The target is an iron-containing alcohol dehydrogenase from Duncaniella, possibly just one domain of it. The site is largely helical, with hydrophobic side chains bordered by polar residues and loops.

Target sequence: MLSYTPHGLSNAILLPSVMKFNRSANLRKYAEVTIACGAPVGKDDNETAQNGVDFICELSKTVGIPQKLSDLNIPQNAVDGMAKAAMEVQRLLKNNPREVTEQDARDIYNSLY

Starting binder, 72 residues in four helices: MSIEELFEDLAGYGLAAAFYLLSPSSEPLTKAFVKAIKKVVKKGTAESFIEAMDELDDFIEELLEEEEEEEQ

Backbone model:
């Protein structure tokens, strides 16, 4: 039986949604990453960045990363507590290219139900 | 892994770390992300994706520790 840490799994689950949230605030980096990963290059940074987000979303789905938190038996009423806890980790959030509010965190978690 | 362990990580650190992965302030982390994703594409498994994210999380912690030490 393969064993892996919660960090790897939680990051894998959350990555597509976080990229969707940040794409428009960091189009240049997202486009550069898209090209470097070998995903489709679009006509401009906006299209290329979107292709990169789509690429990660499809990769996650294809390899079998859980797409919904309900599939892991995490009830939706846990979202408020999860969002509050996420906002405490400011050393990682403070450098984000757009502000991350508690409501943004709730919206991201809710999008996985 | 227990549901409690996963929930604890999802409920804080996991979301924050996912936000940090493509921060504009970390070119070494960006390069590590690209390398990790290319490995997942090659292997094509959920395990490889999870392992890649775990390795990136370790790298985030190294970068943060170096920044804190330089600030001291």
């Amino acid at each position: 039986m393969l064993s892996y840490t919660p960090h790897g799994l939680s990051n894998a689950i959350l990555l597509p949604s976080v990229m969707k949230f940040n794409r428009s605030a960091n189009l240049r980096k997202y486009a550069e990453v898209t090209i470097a990963c070998g995903a489709p290059v679009g006509k401009d940074d906006n299209e290329t960045a979107q292709n990169g987000v789509d690429f990660i979303c499809e990769l996650s789905k294809t390899v079998g990363i859980p797409q919904k938190l309900s599939d892991l038996n995490i009830p939706q009423n846990a979202v408020d507590g999860m969002a509050k806890a996420a906002m405490e980790v400011q050393r990682l959030l403070k450098n984000n290219p757009r502000e991350v509010t508690e409501q943004d965190a709730r919206d991201i978690y809710n999008s996985l139900y | 892994m227990s549901i409690e362990e996963l929930f604890e990580d999802l409920a804080g650190y996991g979301l924050a770390a996912a936000f940090y992965l493509l921060s504009p302030s970390s070119e070494p982390l960006t390069k590590a992300f690209v390398k990790a994703i290319k490995k997942v594409v090659k292997k094509g498994t959920a395990e490889s994706f999870i392992e890649a994210m775990d390795e990136l999380d370790d790298f985030i912690e190294e970068l943060l520790e170096e920044e804190e030490e330089e600030e001291q």

All structures and effects here come from comparing computed models of the interface, with nothing measured. Each design is built on and compared with the reference, the best so far. Changed residues are the binder's, and the partners they touch are the target's.

The first design changes phenylalanine 19 to isoleucine and leucine 22 to alanine. Phe19 lies among Val18, Phe21, Leu93 and Ile108, and Leu22 meets Met19 and Tyr30. Predicted binding is unchanged. Ile19 loses Phe21 and Ile108, but the binder's Leu15 picks up Ile108, perhaps compensating.

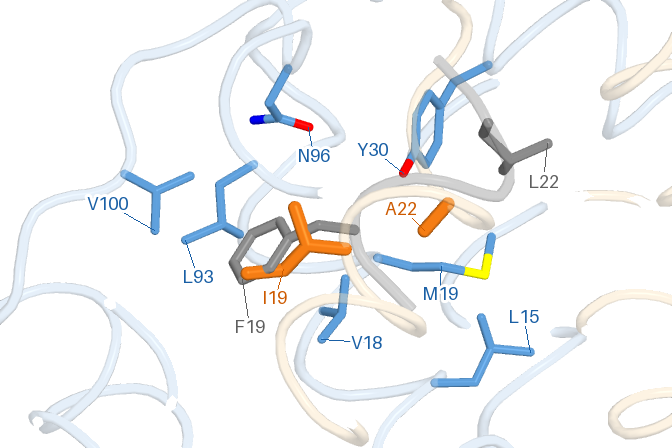
Phe19 to Ile and Leu22 to Ala near target Val18, Met19 and Leu93, with old side chains gray, new ones orange and target residues blue. Here and below, any dashes link polar atoms that lie close in one sampled model; a bond that most other predictions lack is treated as absent in the text.

Next come alanine 18 to threonine, proline 24 to phenylalanine and aspartate 57 to histidine, at positions touching Val18, Pro97 and His7 respectively. The modelled interface improves, and this becomes the reference. Thr18 hydrogen-bonds to Asn11 and packs against Leu14 and Leu15, Phe24 reaches Lys29, Tyr30 and Val33, and His57 hydrogen-bonds to His7. Threonine's hydroxyl and methyl plausibly suit a mixed polar and greasy spot, though any of the three could be responsible.

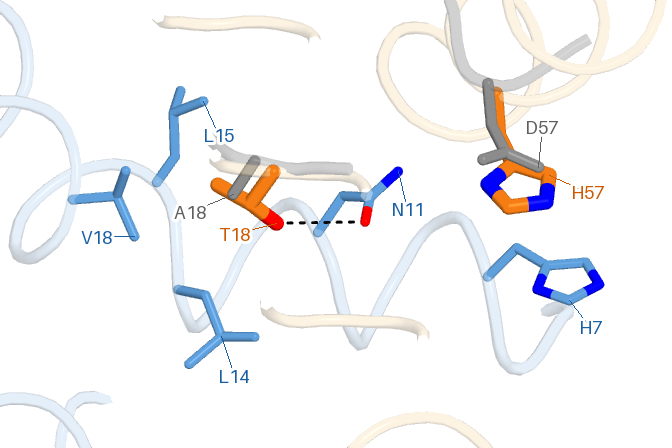
Ala18 to Thr and Asp57 to His beside target His7, Asn11 and Leu14.

Alanine 16 to valine, against Val89, Leu92 and Leu93, is paired with valine 41 to alanine, against Phe55 and Leu59. Binding is expected to stay level. Val16 adds Ala86 while Ala41 nearly loses its partners, so the effects may cancel.

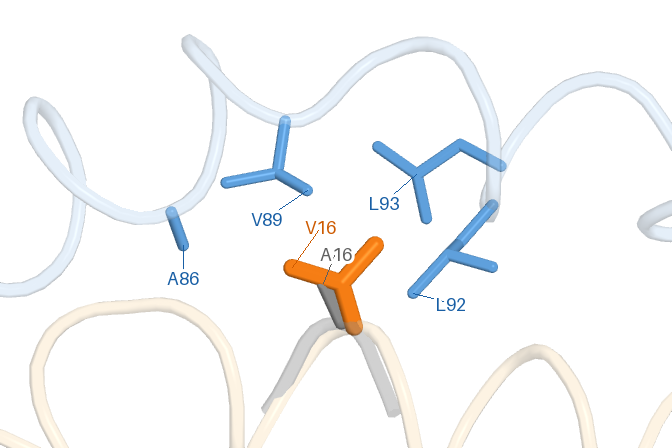
Ala16 to Val with target Ala86, Val89, Leu92 and Leu93.

Another design combines glycine 12 to aspartate, alanine 16 to serine and leucine 22 to tyrosine. Gly12's backbone bonds to Tyr109, Ala16 meets Leu93, and Leu22 contacts Leu15, Val18 and Met19. The combination is predicted to impair binding. Asp12 loses the bond, Ser16 bonds to Ala86's backbone but leaves Leu93, and Tyr22 packs much as before. Polar groups may be costly on this hydrophobic surface.

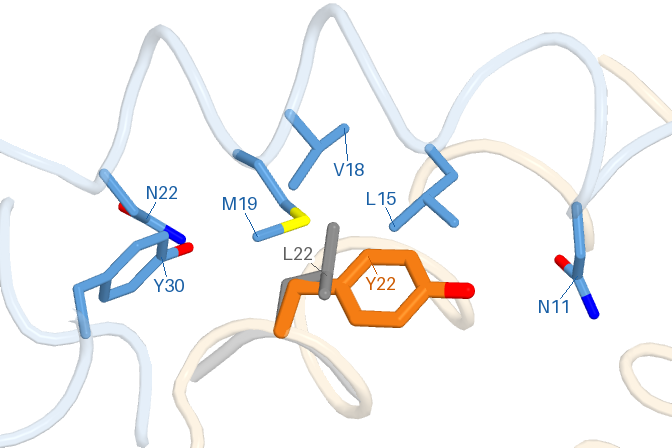
Leu22 to Tyr near target Leu15, Val18 and Met19.

Valine 34 to isoleucine, beside Ala36 and Cys37, comes with glutamate 67 to lysine, at a salt bridge to Arg91. The modelled interface holds steady. Ile34 adds Val33 and the bridge disappears, suggesting that this charge pair is dispensable.

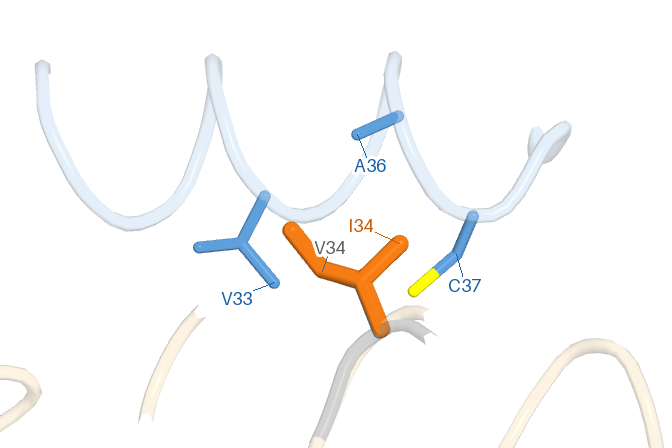
Val34 to Ile beside target Val33, Ala36 and Cys37.

Then come glycine 12 to alanine, alanine 46 to valine and glutamate 68 to lysine. The originals make backbone bonds to Tyr109 and Val63 and a salt bridge to Arg91, respectively. No net effect is predicted. Ala12 trades its bond for Ala85, and Val46 adds Gly64 and Ile65, possibly offsetting repulsion between Lys68 and Arg91.

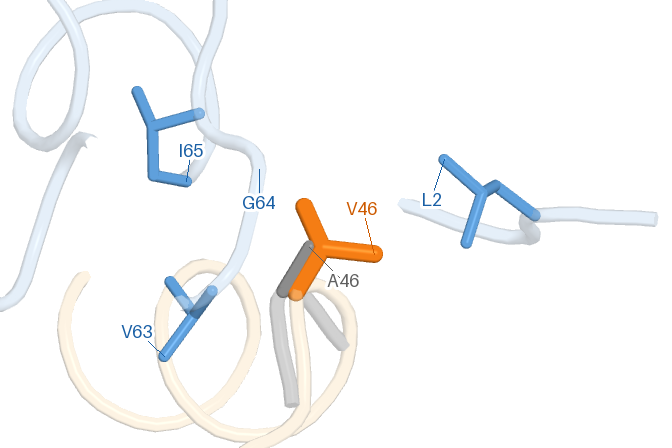
Ala46 to Val near target Val63, Gly64 and Ile65.

Aspartate 9 to serine accompanies phenylalanine 19 to methionine. Asp9 hydrogen-bonds to His7 and Ser10, and Phe19 occupies the pocket around Phe21 and Leu93. This design is predicted to bind better and becomes the reference. Ser9 keeps both bonds and adds others to the backbone of Pro6 and His7, while Met19 retains most of the pocket. A short hydroxyl side chain may fit closer to that backbone, although methionine's flexibility could also contribute.

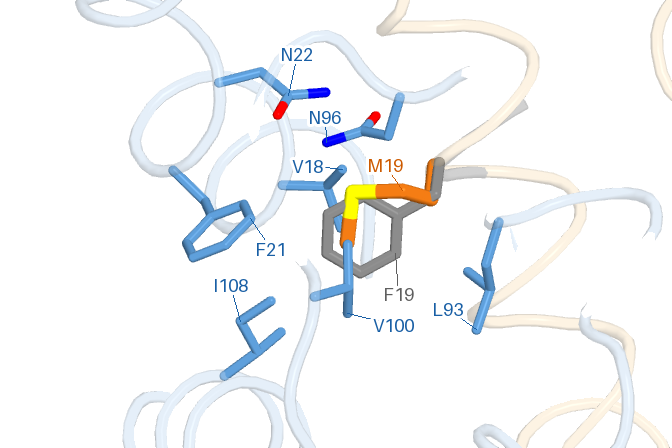
Phe19 to Met among target Val18, Phe21, Leu93 and Val100.

The next changes are tyrosine 13 to asparagine, valine 34 to isoleucine and isoleucine 50 to valine. Tyr13 covers Val89 and Leu92, Val34 meets Ala36 and Cys37, and Ile50 touches Tyr4, Gly8, Leu9 and Ile65. Predicted binding stays about the same. Asn13 only grazes the target, Ile34 gains Val33 and Val50 loses Ile65, so these contacts seem secondary.

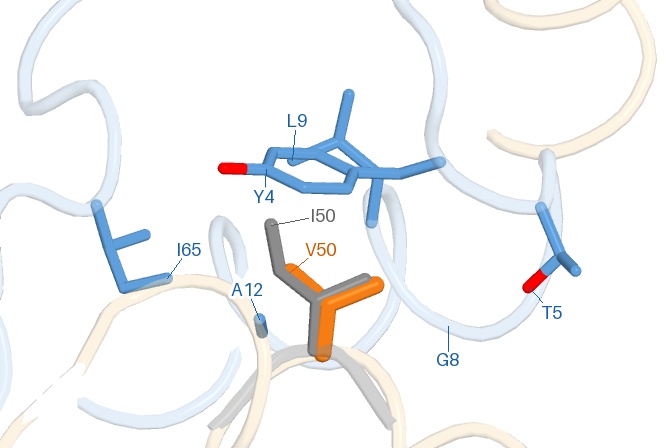
Ile50 to Val near target Tyr4, Leu9 and Ile65.

Leucine 15 to isoleucine is tried with methionine 53 to leucine and aspartate 54 to tyrosine. Leu15 sits among Leu14, Ala86, Ala105, Ile108 and Tyr109, Met53 reaches Ala12 and Leu15, and Asp54 hydrogen-bonds to Thr5. The modelled interface deteriorates. Ile15 loses Leu14, Leu53 falls short of Leu15, and Tyr54 drops the bond. Poorer fit and the missing bond could both matter.

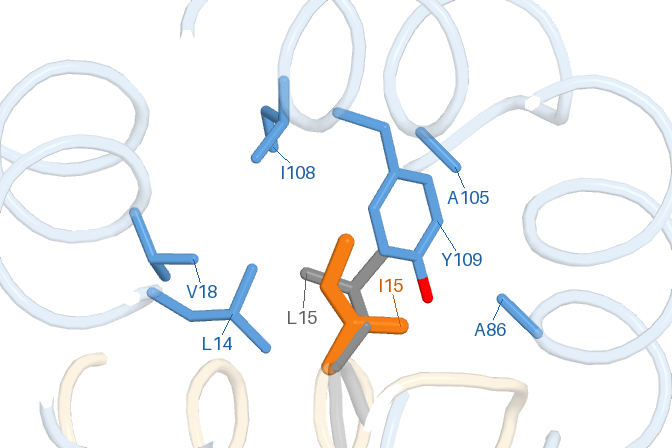
Leu15 to Ile among target Leu14, Ala86, Ile108 and Tyr109.

Valine 34 to isoleucine, at Ala36 and Cys37, and isoleucine 50 to valine, between Tyr4 and Ile65, now return as a pair. They are expected to make little difference. Ile34 keeps the same partners and Val50 again loses Ile65, so both positions apparently tolerate a methyl more or less.

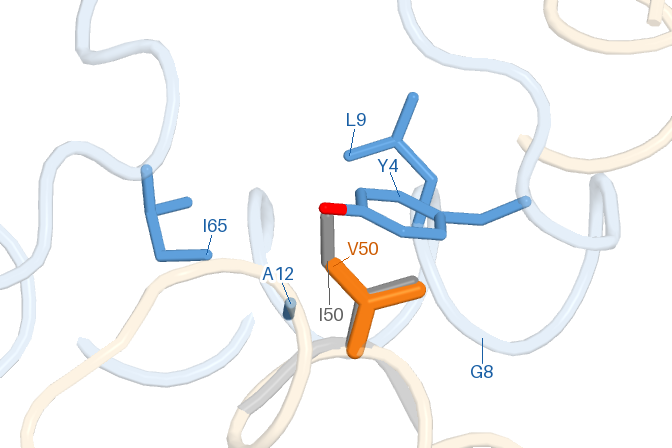
Ile50 to Val with target Tyr4, Gly8, Leu9 and Ile65.

Leucine 6 to tyrosine joins leucine 15 to tyrosine and methionine 19 to leucine. Leu6 touches Leu9, Leu72 and Ile74, Leu15 lies against Ile108 and Tyr109, and Met19 spans Phe21 to Asn96. The design is predicted to bind far worse. Tyr6 moves to Pro6 and His7, Leu19 loses Asn96, and Tyr15 keeps leucine's partners. Its larger ring may crowd them, but the contacts do not show this.

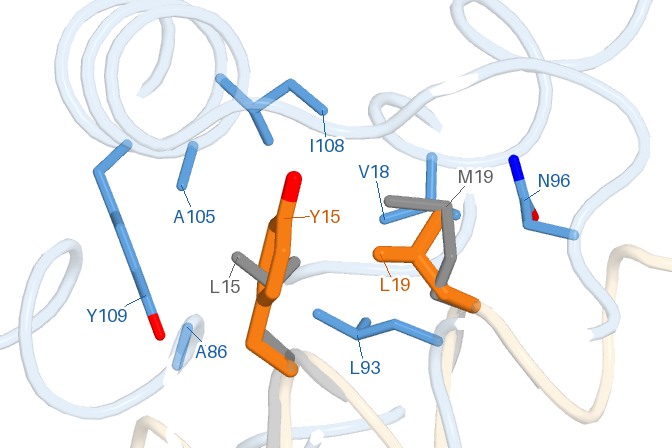
Leu15 to Tyr and Met19 to Leu near target Leu93, Ile108 and Tyr109.

Tyrosine 13 to asparagine and alanine 16 to glycine alter two residues resting on Val89 and Leu92. The modelled interface fares about equally well. Asn13 keeps Leu92 and Gly16 makes little contact, suggesting that this patch demands little bulk.

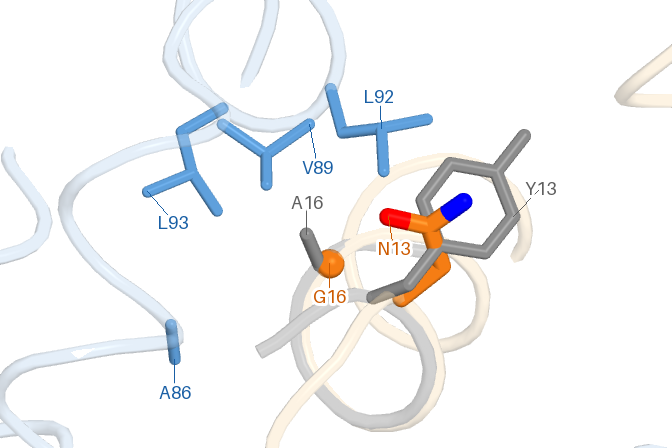
Tyr13 to Asn and Ala16 to Gly opposite target Val89, Leu92 and Leu93.

Serine 23 to asparagine, next to Asn96, comes with phenylalanine 49 to leucine, among Ala12, Leu15, Leu59, Ser60, Val63 and Ile65. The pair is expected to hurt binding. Asn23 shifts to Pro97, and Leu49 keeps only Val63 and Ile65, probably underfilling a pocket that the ring spans.

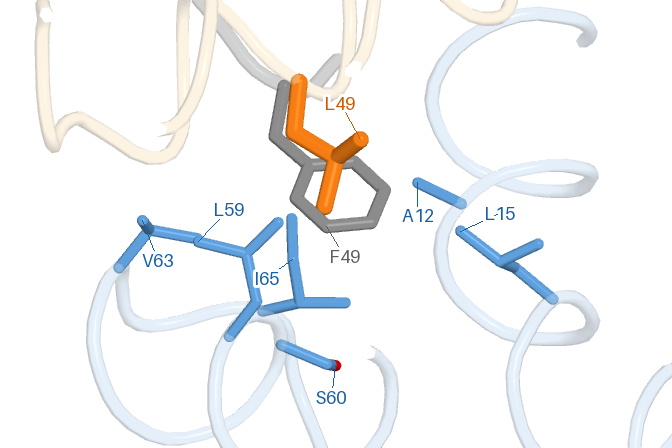
Phe49 to Leu among target Ala12, Leu15, Leu59 and Ile65.

Next are serine 9 to aspartate, glycine 12 to alanine and histidine 57 to aspartate. Ser9 bonds to the Pro6 and His7 backbone, Gly12 now only brushes the target, and His57 bonds to Asn11. These changes are predicted to impair binding. Those bonds vanish, while Ala12 remains peripheral. Since alanine 12 was tolerated earlier, the aspartates are the likelier cause.

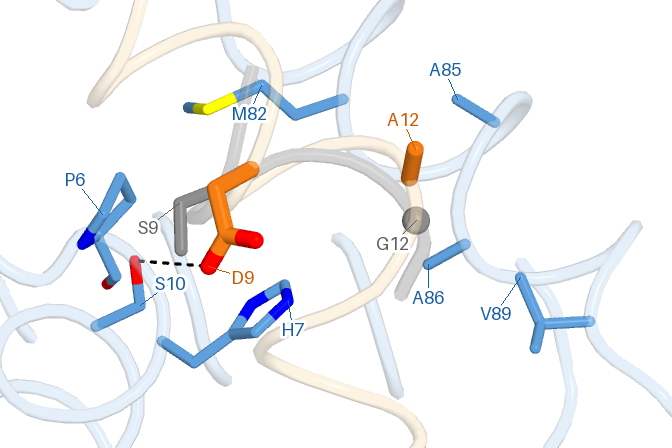
Ser9 to Asp and Gly12 to Ala near target Pro6, His7 and Ala85.

Phenylalanine 24 to tryptophan is combined with lysine 38 to leucine and glutamate 51 to aspartate. Phe24 contacts Lys29, Tyr30 and Val33, Lys38 bonds to Ala36's backbone, and Glu51 skims Tyr4. The modelled interface deteriorates. Trp24 keeps the same partners, Asp51 has no steady one, and Leu38 cannot make lysine's bond, which may explain the decline.

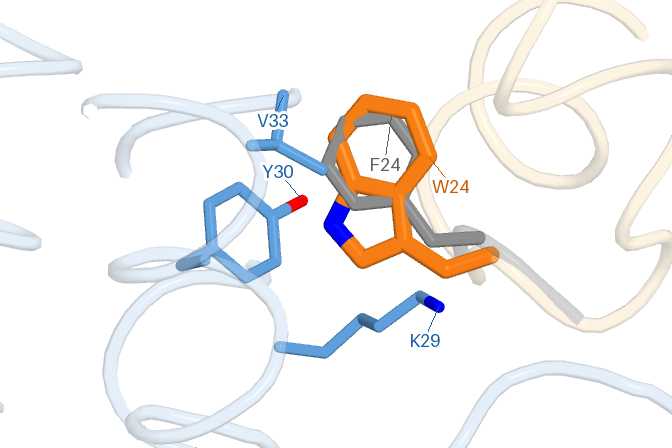
Phe24 to Trp against target Lys29, Tyr30 and Val33.

Leucine 10 to proline comes with serine 23 to glutamate and lysine 38 to methionine. Leu10 packs against Ser10, Leu14 and Leu69, Ser23 meets Asn96, and Lys38 bonds to Ala36. The design is predicted to bind worse. Pro10 has no lasting contact, Glu23 moves to Pro97, and Met38 loses the bond. Proline may distort the first helix, where the binder's Leu6 also loses Leu72 and Ile74.

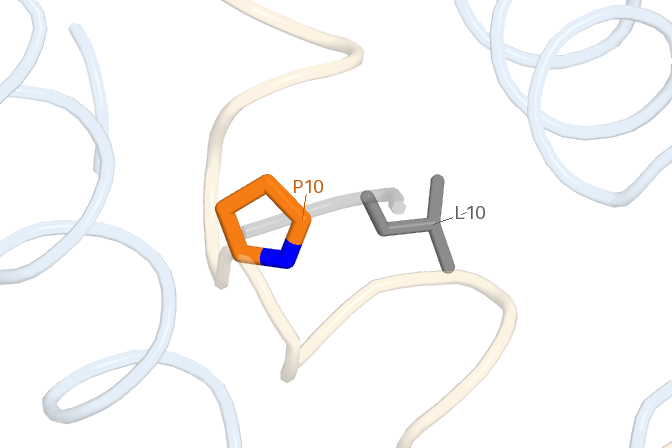
Leu10 to Pro, with the old binder superimposed on the new pose.

Isoleucine 3 to lysine, loosely near Leu72 and Ile74, accompanies alanine 16 to glycine, at Val89, Leu92 and Leu93. Predicted binding is essentially unaltered. Lys3 meets Asn73 and Gly16 again makes scant contact, so neither position seems critical.

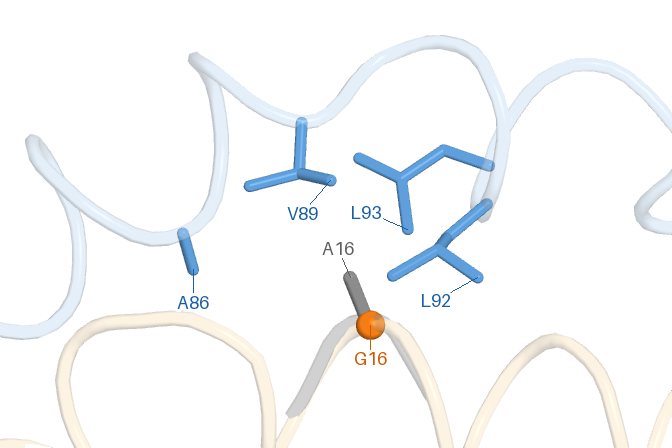
Ala16 to Gly facing target Val89, Leu92 and Leu93.

Serine 9 to histidine and serine 23 to leucine replace residues that respectively bond to Pro6, His7 and Ser10 and touch Asn96. This is expected to hurt binding greatly. His9 keeps a bond only to His7, while Leu23 spreads across Asn95, Asn96 and Pro97. Both spots may be too tight for larger side chains.

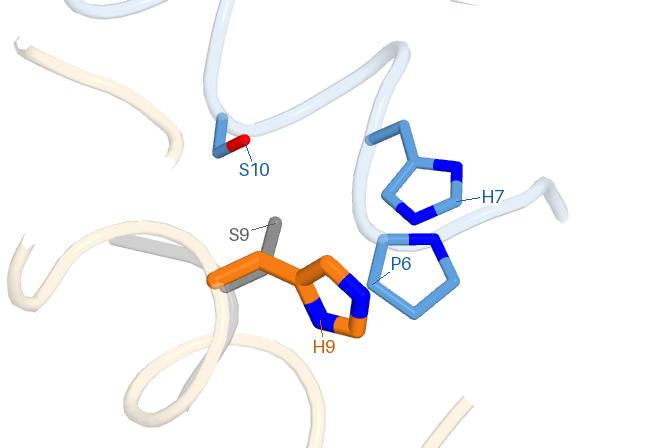
Ser9 to His beside target Pro6, His7 and Ser10.

Leucine 6 to tyrosine is now joined by leucine 10 to methionine and threonine 18 to glutamine. Leu6 touches Leu9 and Leu72, Leu10 meets Leu14 and Leu69, and Thr18 bonds to Asn11. The modelled interface comes out about level. Tyr6 loses steady contact, Met10 moves to Thr5 and Pro6, and Gln18 bonds to Asn11's backbone. The first helix seems to resettle, with the binder's Glu8 reaching Met82, though the contacts hardly explain why the losses cost so little.

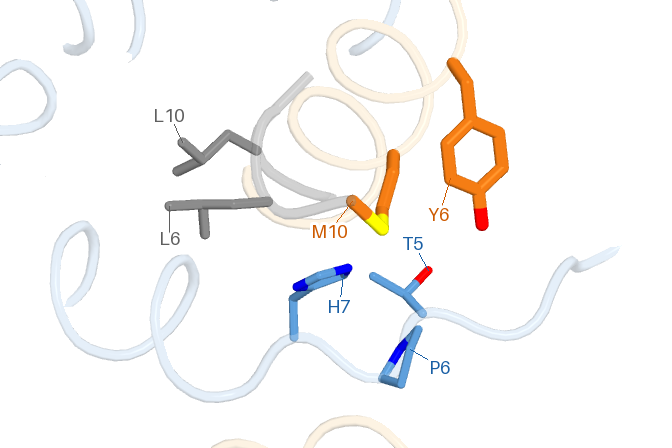
Leu10 to Met and Leu6 to Tyr near target Thr5, Pro6 and His7, with the old binder superimposed on the new pose.

The best design overall is the seventh, which carries Ser9, Thr18, Met19, Phe24 and His57. It is predicted to bind far better than the start, with a confidently modelled interface.

Final binder: MSIEELFESLAGYGLAATMYLLSFSSEPLTKAFVKAIKKVVKKGTAESFIEAMDELHDFIEELLEEEEEEEQ

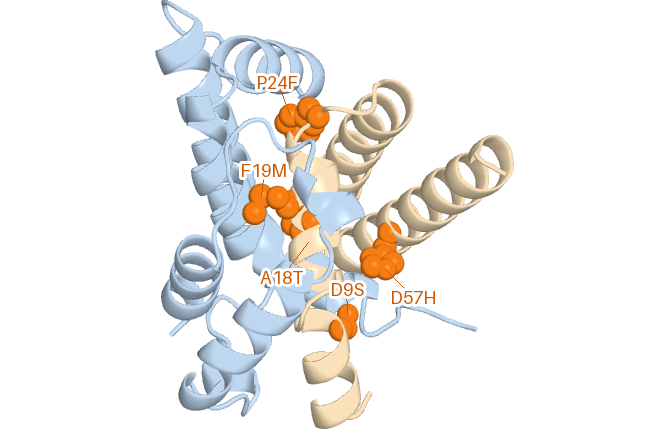
The final complex, target pale blue and binder pale orange, with side chains that differ from the start as orange spheres.

Although the changes always come in groups, the predictions favor a well-fitted hydrophobic core: binder Leu15 against target Ile108 and Tyr109, Met19 by Phe21 and Leu93, Phe49 between Ala12 and Ile65, and Phe24 on Tyr30. Around it they favor hydrogen bonds, from binder Ser9 to the target's Pro6 and His7 backbone, Thr18 and His57 to Asn11, Lys38 to Ala36, and Asp54 to Thr5.

Binder positions 13, 34 and 50 appear forgiving, as do the salt bridges to target Arg91. The models argue against enlarging the binder's serines at 9 and 23, reshaping its Leu15, shrinking Phe49, placing aspartate at 12, or putting proline in the first helix.